A binder for this site on a rhodanese family protein from Campylobacterales has to reconcile two kinds of chemistry. Aromatic and aliphatic side chains offer surface to bury, but they lie among lysines, an arginine and a glutamate that need water or a polar partner.

The target sequence is: MNNILKNVHPQDIEPFIDENTPIIDIRREDEFIATGIIKGAHKLTFFNEYGQHDLEKWLKEFKEIVKDKKDKFILVCAHANRTKTVGDFLANKLSYENAYHLEGGMALWLSQGKEVVF

The starting binder is a nanobody: QVQLVESGGGLVQAGGSLRLSCAASGFTISTYSAHWYRQAPGKEREWVAAILSGRGEKHYADSVKGRFTISRDNAKNTVYLQMNSLKPEDTAVYYCNVVKFLPGGGLEDYWGQGTQVTVSA

This is the structural model for those sequences.
């Protein structure tokens, strides 16, 4: 059985927040500054401005947040493209059982009038 | 041209051992994360083990922890799966898969053709 990355729409996020599900924003620092982040989100940049990454370094920090492959977590990026890539890897290639990403990313979140913090 | 070729499968008695090889050509395997999957008849393909690019962090499915070891030999451009204490439940076609993140987004991945492992009671 292969695990799959699941969508969560901004309208459906409250049960996850109520359970203290980690929200992990994988955007760059300049993007955090420009839009803010979802309250309580962990800032954990995956791709730098040149599209480069350090998988093992990122995973070391990620595992401090998501300690067990059975734990739920929600990845966030600007439009859900980066989180599709990273989330698919975590679910399909590293067997994370409860990987989610925010449908439409921060773009959809903001378009729905949802709050951010700076 | 890019190629992954698995080898080392065969018939073995329960409790026995096999070493699978996944030889890469046309690219440098260490720049990819390498993975083993298996698929038994009538079942979905399941993930078995991974060795990440870079320092080679290793990950295993619970069903194989302590029995299987994934490794990489960069000089031979080859990933291995050492399978010890084999059980009939390990009978499957074993597939090698390598994965790399693309700068523009998405994943570049390649699959081998598979090698049959049959574990008799």
């Amino acid at each position: 059985m292969n695990n799959i990355l699941k969508n969560v729409h901004p309208q459906d996020i409250e049960p996850f927040i109520d359970e203290n599900t980690p929200i992990i924003d994988i955007r760059r620092e300049d993007e955090f500054i420009a839009t803010g982040i979802i309250k309580g989100a962990h800032k954990l940049t995956f791709f730098n401005e040149y599209g480069q990454h350090d998988l093992e370094k990122w995973l070391k920090e990620f595992k401090e947040i998501v300690k067990d492959k059975k734990d739920k977590f929600i990845l966030v990026c600007a439009h859900a493209n980066r989180t599709k890539t990273v989330g698919d890897f975590l679910a399909n290639k590293l067997s994370y059982e409860n990987a989610y990403h925010l449908e439409g990313g921060m773009a959809l979140w903001l378009s729905q009038g949802k709050e951010v913090v700076f | 041209q890019v190629q992954l070729v698995e080898s080392g499968g065969g018939l073995v008695q329960a409790g026995g051992s096999l070493r699978l090889s996944c030889a890469a050509s046309g690219f440098t395997i260490s720049t990819y994360s390498a993975h083993w999957y298996r698929q038994a008849p009538g079942k979905e393909r399941e993930w078995v083990a991974a060795i990440l690019s870079g320092r080679g962090e290793k990950h295993y499915a619970d069903s194989v922890k302590g029995r299987f070891t994934i490794s990489r030999d960069n000089a031979k451009n080859t990933v291995y799966l050492q399978m010890n204490s084999l059980k009939p439940e390990d009978t499957a076609v074993y597939y090698c898969n390598v994965v790399k993140f693309l700068p523009g987004g998405g994943l570049e991945d390649y699959w081998g053709q598979g090698t049959q492992v049959t574990v008799s009671a």

Residues are numbered sequentially along each chain, without an antibody scheme. All structures and binding outcomes here are computed, and none is measured.

The first candidate combines Gly56 to Ser in CDR2 with Phe101 to Tyr, Pro103 to Asp and Gly106 to Ser in CDR3. The glycine backbones hydrogen-bond to target Glu56 and Thr85 respectively, and the proline grazes target Gly51. Phe101 nestles among the target's Phe46, His53, Leu55, Thr85, Val86 and Phe89. Should these substitutions be adopted, the target is predicted to be held far more weakly. No reliable pose emerges. Burying a hydroxyl in that largely nonpolar pocket could be costly, but no substitution can be singled out.

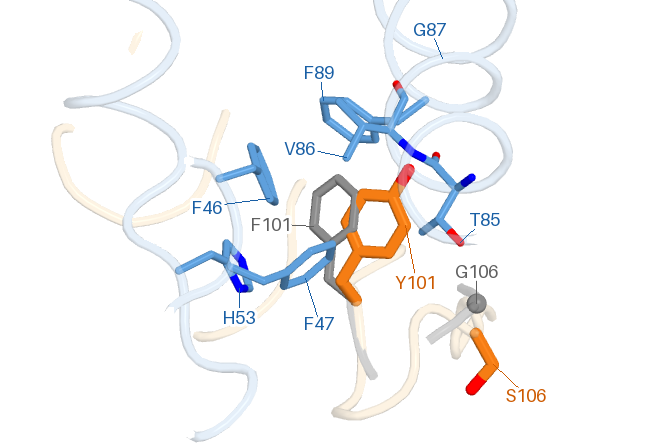
Phe101 to Tyr and Gly106 to Ser are overlaid on the earlier pose near target Phe46, Thr85 and Phe89, with old side chains gray, new ones orange and target residues blue. These views use one predicted model apiece and draw its polar contacts as dashes; only those that persist from model to model count as bonds in the text.

His59 to Leu replaces a CDR2 residue that hydrogen-bonds to target Lys69 and rests against target Leu94. In this binder, the substitution sharply reduces predicted binding. The complex has no dependable geometry. Leucine keeps nonpolar bulk but cannot accept a hydrogen bond, which may be what this position needs.

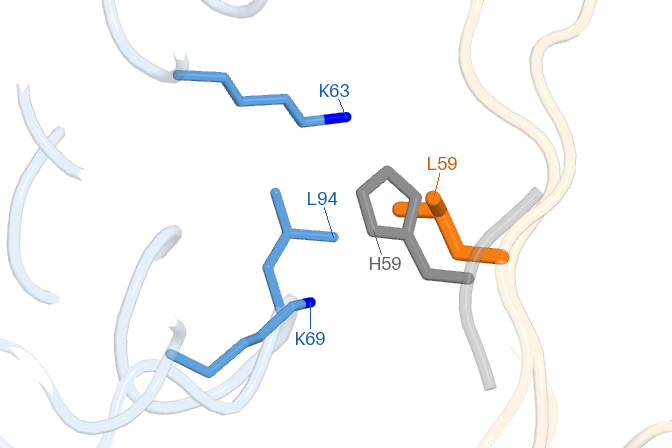
His59 to Leu is shown with target Lys63, Lys69 and Leu94.

Leu52 to Ile alters a CDR2 side chain lying against target Leu55 and Glu56. This binder is predicted to bind much more weakly than the running best, and its placement is uncertain. The two residues are isomers, so shape is the likely issue: isoleucine branches closer to the backbone.

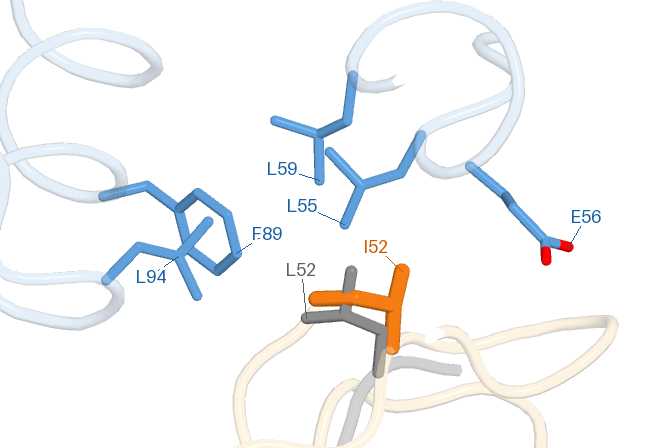
Leu52 to Ile is shown with target Leu55, Glu56 and Leu59.

Ser33 to Thr in CDR1 comes with Gly56 to Ser, Pro103 to Trp and Gly106 to Ala. Ser33 touches target Phe89, the glycine backbones bond to target Glu56 and Thr85, and the proline skims target Gly51. Modelled binding under these substitutions is severely impaired, with no trustworthy pose. Each adds bulk, so crowding is plausible, though its source is unresolved.

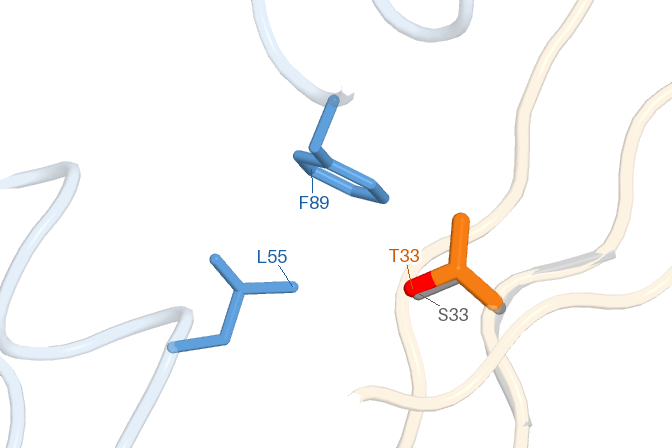
Ser33 to Thr is overlaid on the earlier pose beside target Leu55 and Phe89.

Leu52 to Val shortens the side chain that meets target Leu55 and Glu56. The prediction is a large loss of binding, again without a settled pose. Valine shares isoleucine's early branch, suggesting that leucine's shape and reach matter beyond its hydrophobicity.

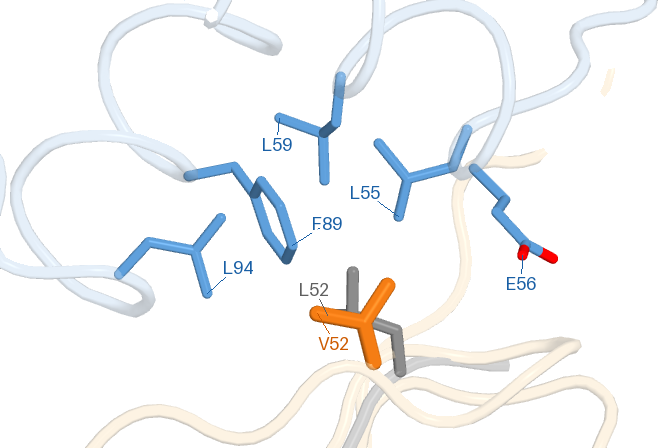
Leu52 to Val is shown with target Leu55, Glu56 and Leu59.

Ala34 to Gly removes a methyl from a CDR1 residue with no stable target contact. Upon this substitution, the complex is predicted to form more readily, and the candidate becomes the running best. Gly34 makes no steady contact either, and a backbone hydrogen bond from framework Arg45 to target Asn2 disappears. The contacts do not explain the gain, although extra freedom beside binder His35 might contribute.

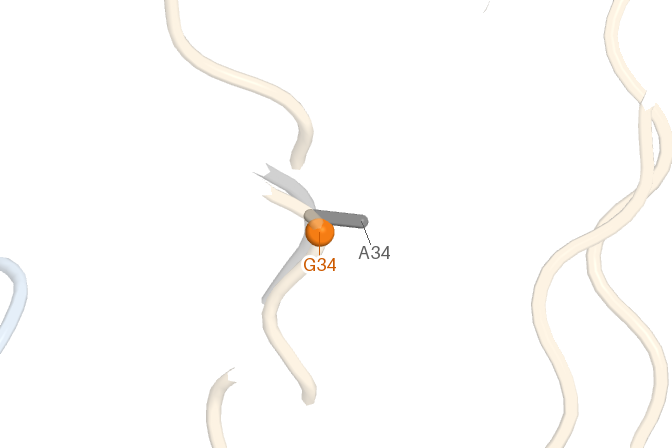
Ala34 to Gly is shown with no target residue close enough to draw.

The next candidate carries Ala50 to Thr, Ser53 to Gly and Gly56 to Glu in CDR2, plus Phe101 to Tyr. Ala50 brushes target Lys93 and Leu94, Ser53 has no steady contact, Gly56 bonds to target Glu56, and Phe101 fills its pocket. Should this set be adopted, the target is expected to be held far more weakly. No credible pose results. Repulsion between glutamates and a buried tyrosine hydroxyl are both possible causes, neither tested alone.

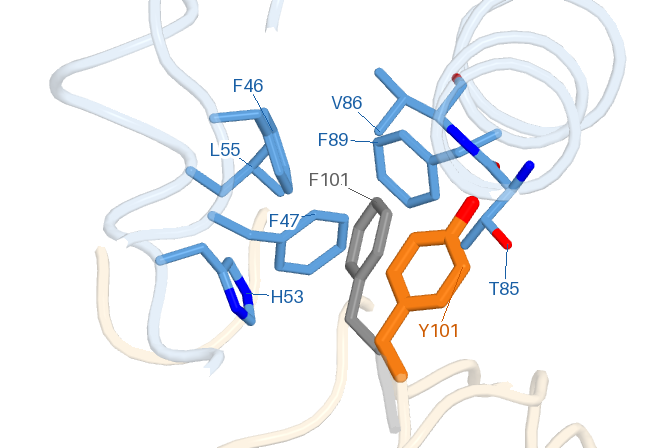
Phe101 to Tyr is overlaid on the earlier pose among target Phe46, Phe47, His53 and Phe89.

Pro103 to Arg puts a long, charged side chain where proline only grazes target Gly51. In this binder, the substitution leaves predicted binding about the same and is not kept. Arginine hydrogen-bonds to the backbone of target Tyr50 and lies against Gly51. The cost of ordering a flexible side chain may offset those contacts.

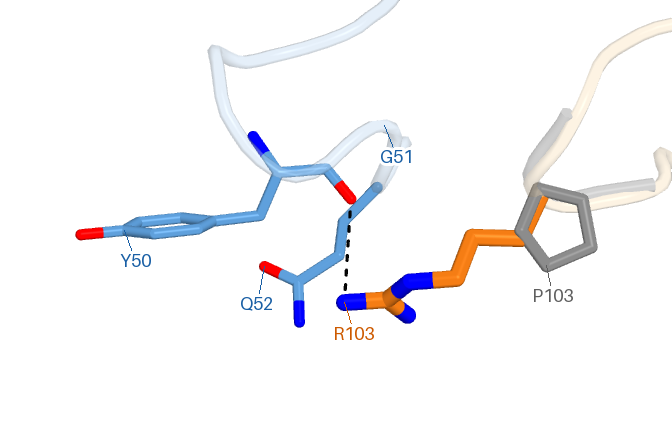
Pro103 to Arg is shown with target Tyr50, Gly51 and Gln52.

Gly106 to Asp changes a residue whose backbone hydrogen-bonds to target Thr85. This binder is predicted to bind more weakly than the running best. Asp106 only skims Thr85, the bond passes to binder Gly105, and binder Leu107 loses contact with target Phe89. The loop appears to shift, at a cost in this sequence context.

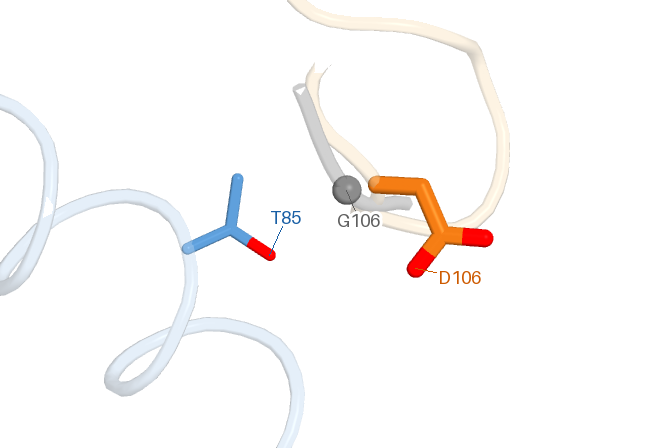
Gly106 to Asp is shown beside target Thr85.

Val99 to Ala trims a CDR3 side chain that presses against target Phe89 and Lys93. Modelled binding under this substitution is improved, making it the running best. Alanine touches both only lightly, while binder Leu52 gains contact with Phe89 and binder Leu107 loses contact with target Thr85. A smaller residue may let the surrounding surfaces settle together.

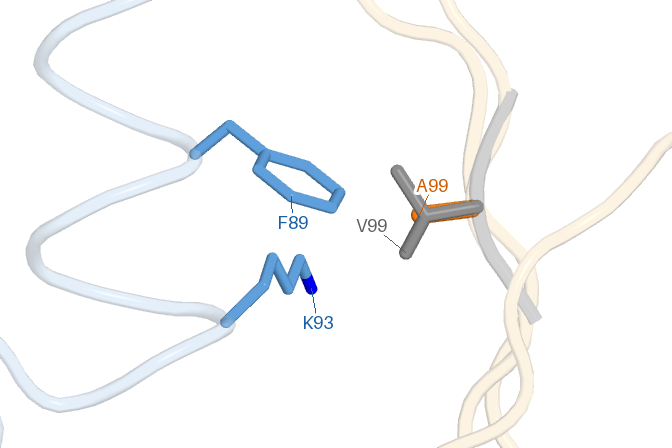
Val99 to Ala is shown with target Phe89 and Lys93.

Asp109 to Glu lengthens the CDR3 side chain that forms a salt bridge with target Lys93. The prediction is essentially unchanged binding, so aspartate stays. Glutamate makes the same bridge, probably because the flexible lysine accommodates either length.

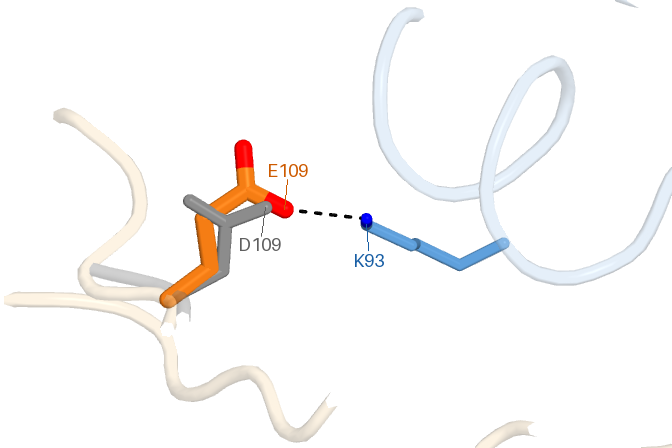
Asp109 to Glu is shown with target Lys93.

Arg55 to Gly in CDR2 is combined with Pro103 to Arg, Gly104 to Ser and Gly106 to Asp. Arg55 rests against target Glu56 and bonds to it through the backbone. Pro103 grazes target Gly51, Gly104 has no steady partner, and Gly106 bonds to target Thr85. Upon these substitutions, the complex is predicted to form more readily, and all four enter the running best.

Binder Gly54 now supplies the backbone bond to target Glu56 in place of binder residues 55 to 57, and Leu52 leaves target Phe89. Arg103 lies against target Gln52, Ser104 makes no steady contact, and Gly105 takes over the Thr85 bond. Alone, in an earlier background, Arg103 is neutral and Asp106 unfavorable, so the gain may come from the other substitutions or from the combination.

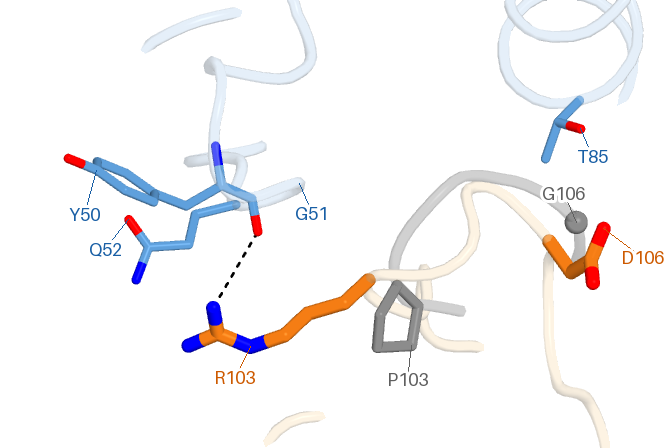
Pro103 to Arg and Gly106 to Asp are shown with target Tyr50, Gly51, Gln52 and Thr85.

Another candidate joins Gly34 to Ala with Lys100 to Arg, Arg103 to Gly and Asp106 to Gly. Gly34 and CDR3's Lys100 lack steady contacts, Arg103 touches target Gln52, and Asp106 skims target Thr85. In this binder, the set reduces predicted binding. Gly103 just reaches target Gly51, binder Ser33 meets target Phe89, and the bonding to target Glu56 moves from binder Gly54 to Gly55 and Gly56. Undoing the helpful Gly34 may contribute, but is not isolated here.

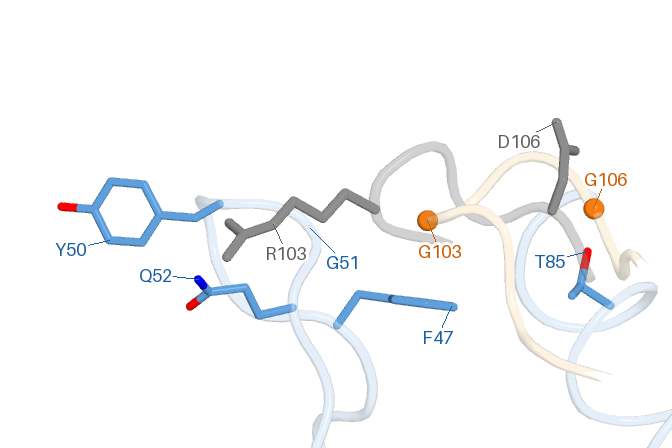
Arg103 to Gly and Asp106 to Gly are shown with target Gly51, Gln52 and Thr85.

Gly105 to Met adds a side chain to a CDR3 residue that holds target Thr85 through its backbone. This binder is predicted to bind more strongly than the running best and replaces it. Methionine keeps the bond and reaches target Phe47 and Arg82. Its flexible chain probably buries additional surface against the aromatic ring and the arginine's aliphatic stem.

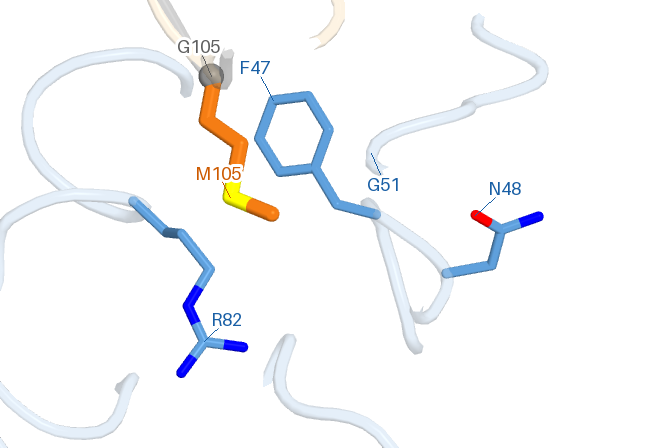
Gly105 to Met is shown with target Phe47, Asn48 and Arg82.

Gly54 to Arg accompanies Ala99 to Arg, Phe101 to Met and Asp109 to Glu. Gly54 bonds to target Glu56, Ala99 brushes target Phe89 and Lys93, and Asp109 pairs with Lys93. Phe101 occupies its pocket, which now includes target Phe47. Modelled binding under these substitutions is greatly impaired, and no reliable pose remains. Glu109 is tolerated alone, so suspicion falls on the others: Arg99 brings bulk and positive charge beside Lys93, Met101 gives up the ring, and Arg54 may strain the loop.

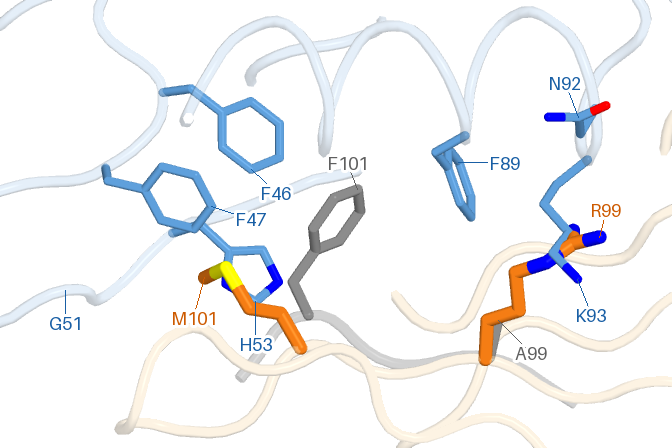
Phe101 to Met and Ala99 to Arg are overlaid on the earlier pose near target Phe46, Phe89 and Lys93.

Met105 to Leu changes the residue that covers target Phe47 and Arg82 and bonds to Thr85. The prediction is weaker binding. Leucine keeps the same partners, so the contacts alone do not account for the loss. Methionine's unbranched, polarizable chain may simply fit better.

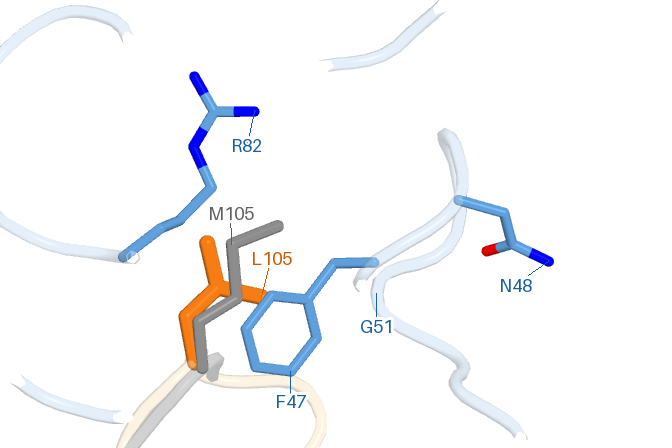
Met105 to Leu is shown with target Phe47, Asn48 and Arg82.

Gly34 to Ala and Lys100 to Arg, both at positions without steady contacts, are paired with Met105 to Gly and Asp106 to Gly. Met105 engages target Phe47, Arg82 and Thr85, while Asp106 skims Thr85. Upon these substitutions, the complex is predicted to form less readily. Gly105 has no steady contact, binder Ser33 meets target Phe89, and binder Gly55 and Gly56 again take the target Glu56 bonding from Gly54. Losing Met105 and Gly34, each favorable when introduced alone, plausibly contributes.

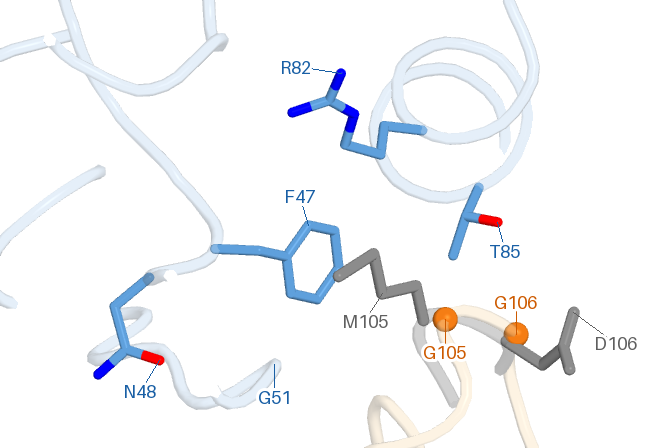
Met105 to Gly and Asp106 to Gly are shown with target Phe47, Arg82 and Thr85.

The best design overall carries Ala34 to Gly, Arg55 to Gly, Val99 to Ala, Pro103 to Arg, Gly104 to Ser, Gly105 to Met and Gly106 to Asp. It is predicted to bind far better than the start, with a confidently modelled interface.

Its sequence is: QVQLVESGGGLVQAGGSLRLSCAASGFTISTYSGHWYRQAPGKEREWVAAILSGGGEKHYADSVKGRFTISRDNAKNTVYLQMNSLKPEDTAVYYCNVAKFLRSMDLEDYWGQGTQVTVSA

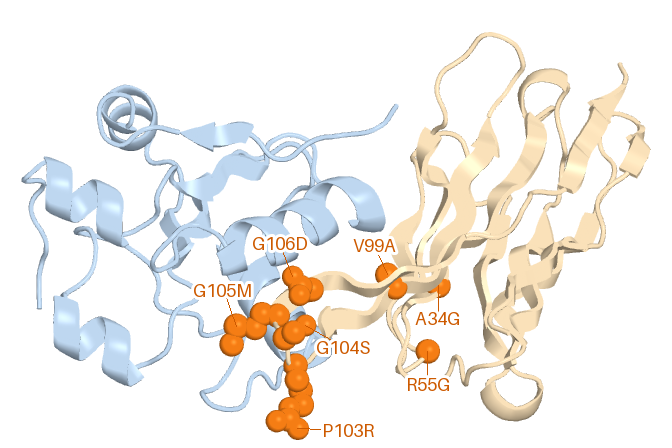
The whole final complex shows the target in pale blue, the binder in pale orange and side chains differing from the start as orange spheres.

The predictions favor a hydrophobic core with binder Phe101 among target Phe46, Phe47, His53, Leu55, Val86 and Phe89, although its replacements are only tested in combinations. Beside it, they favor Leu52 against target Leu55 and Leu59, Met105 over target Phe47 and Arg82, and small residues at binder positions 34 and 99.

Around that core, the target's lysines take polar partners. Lys93 pairs with aspartate or glutamate at binder position 109 and hydrogen-bonds to Asn97, Lys63 pairs with binder Glu57, and Lys69 bonds to binder His59. The binder's His35, Trp47 and Tyr37 hold the target backbone at Lys93 and Asn92, while its loop backbones engage target Glu56 and Thr85. The predictions argue against early branching at binder position 52 and against leucine at 59 or 105, and, less certainly, against disturbing Phe101 or putting a large cation at 99.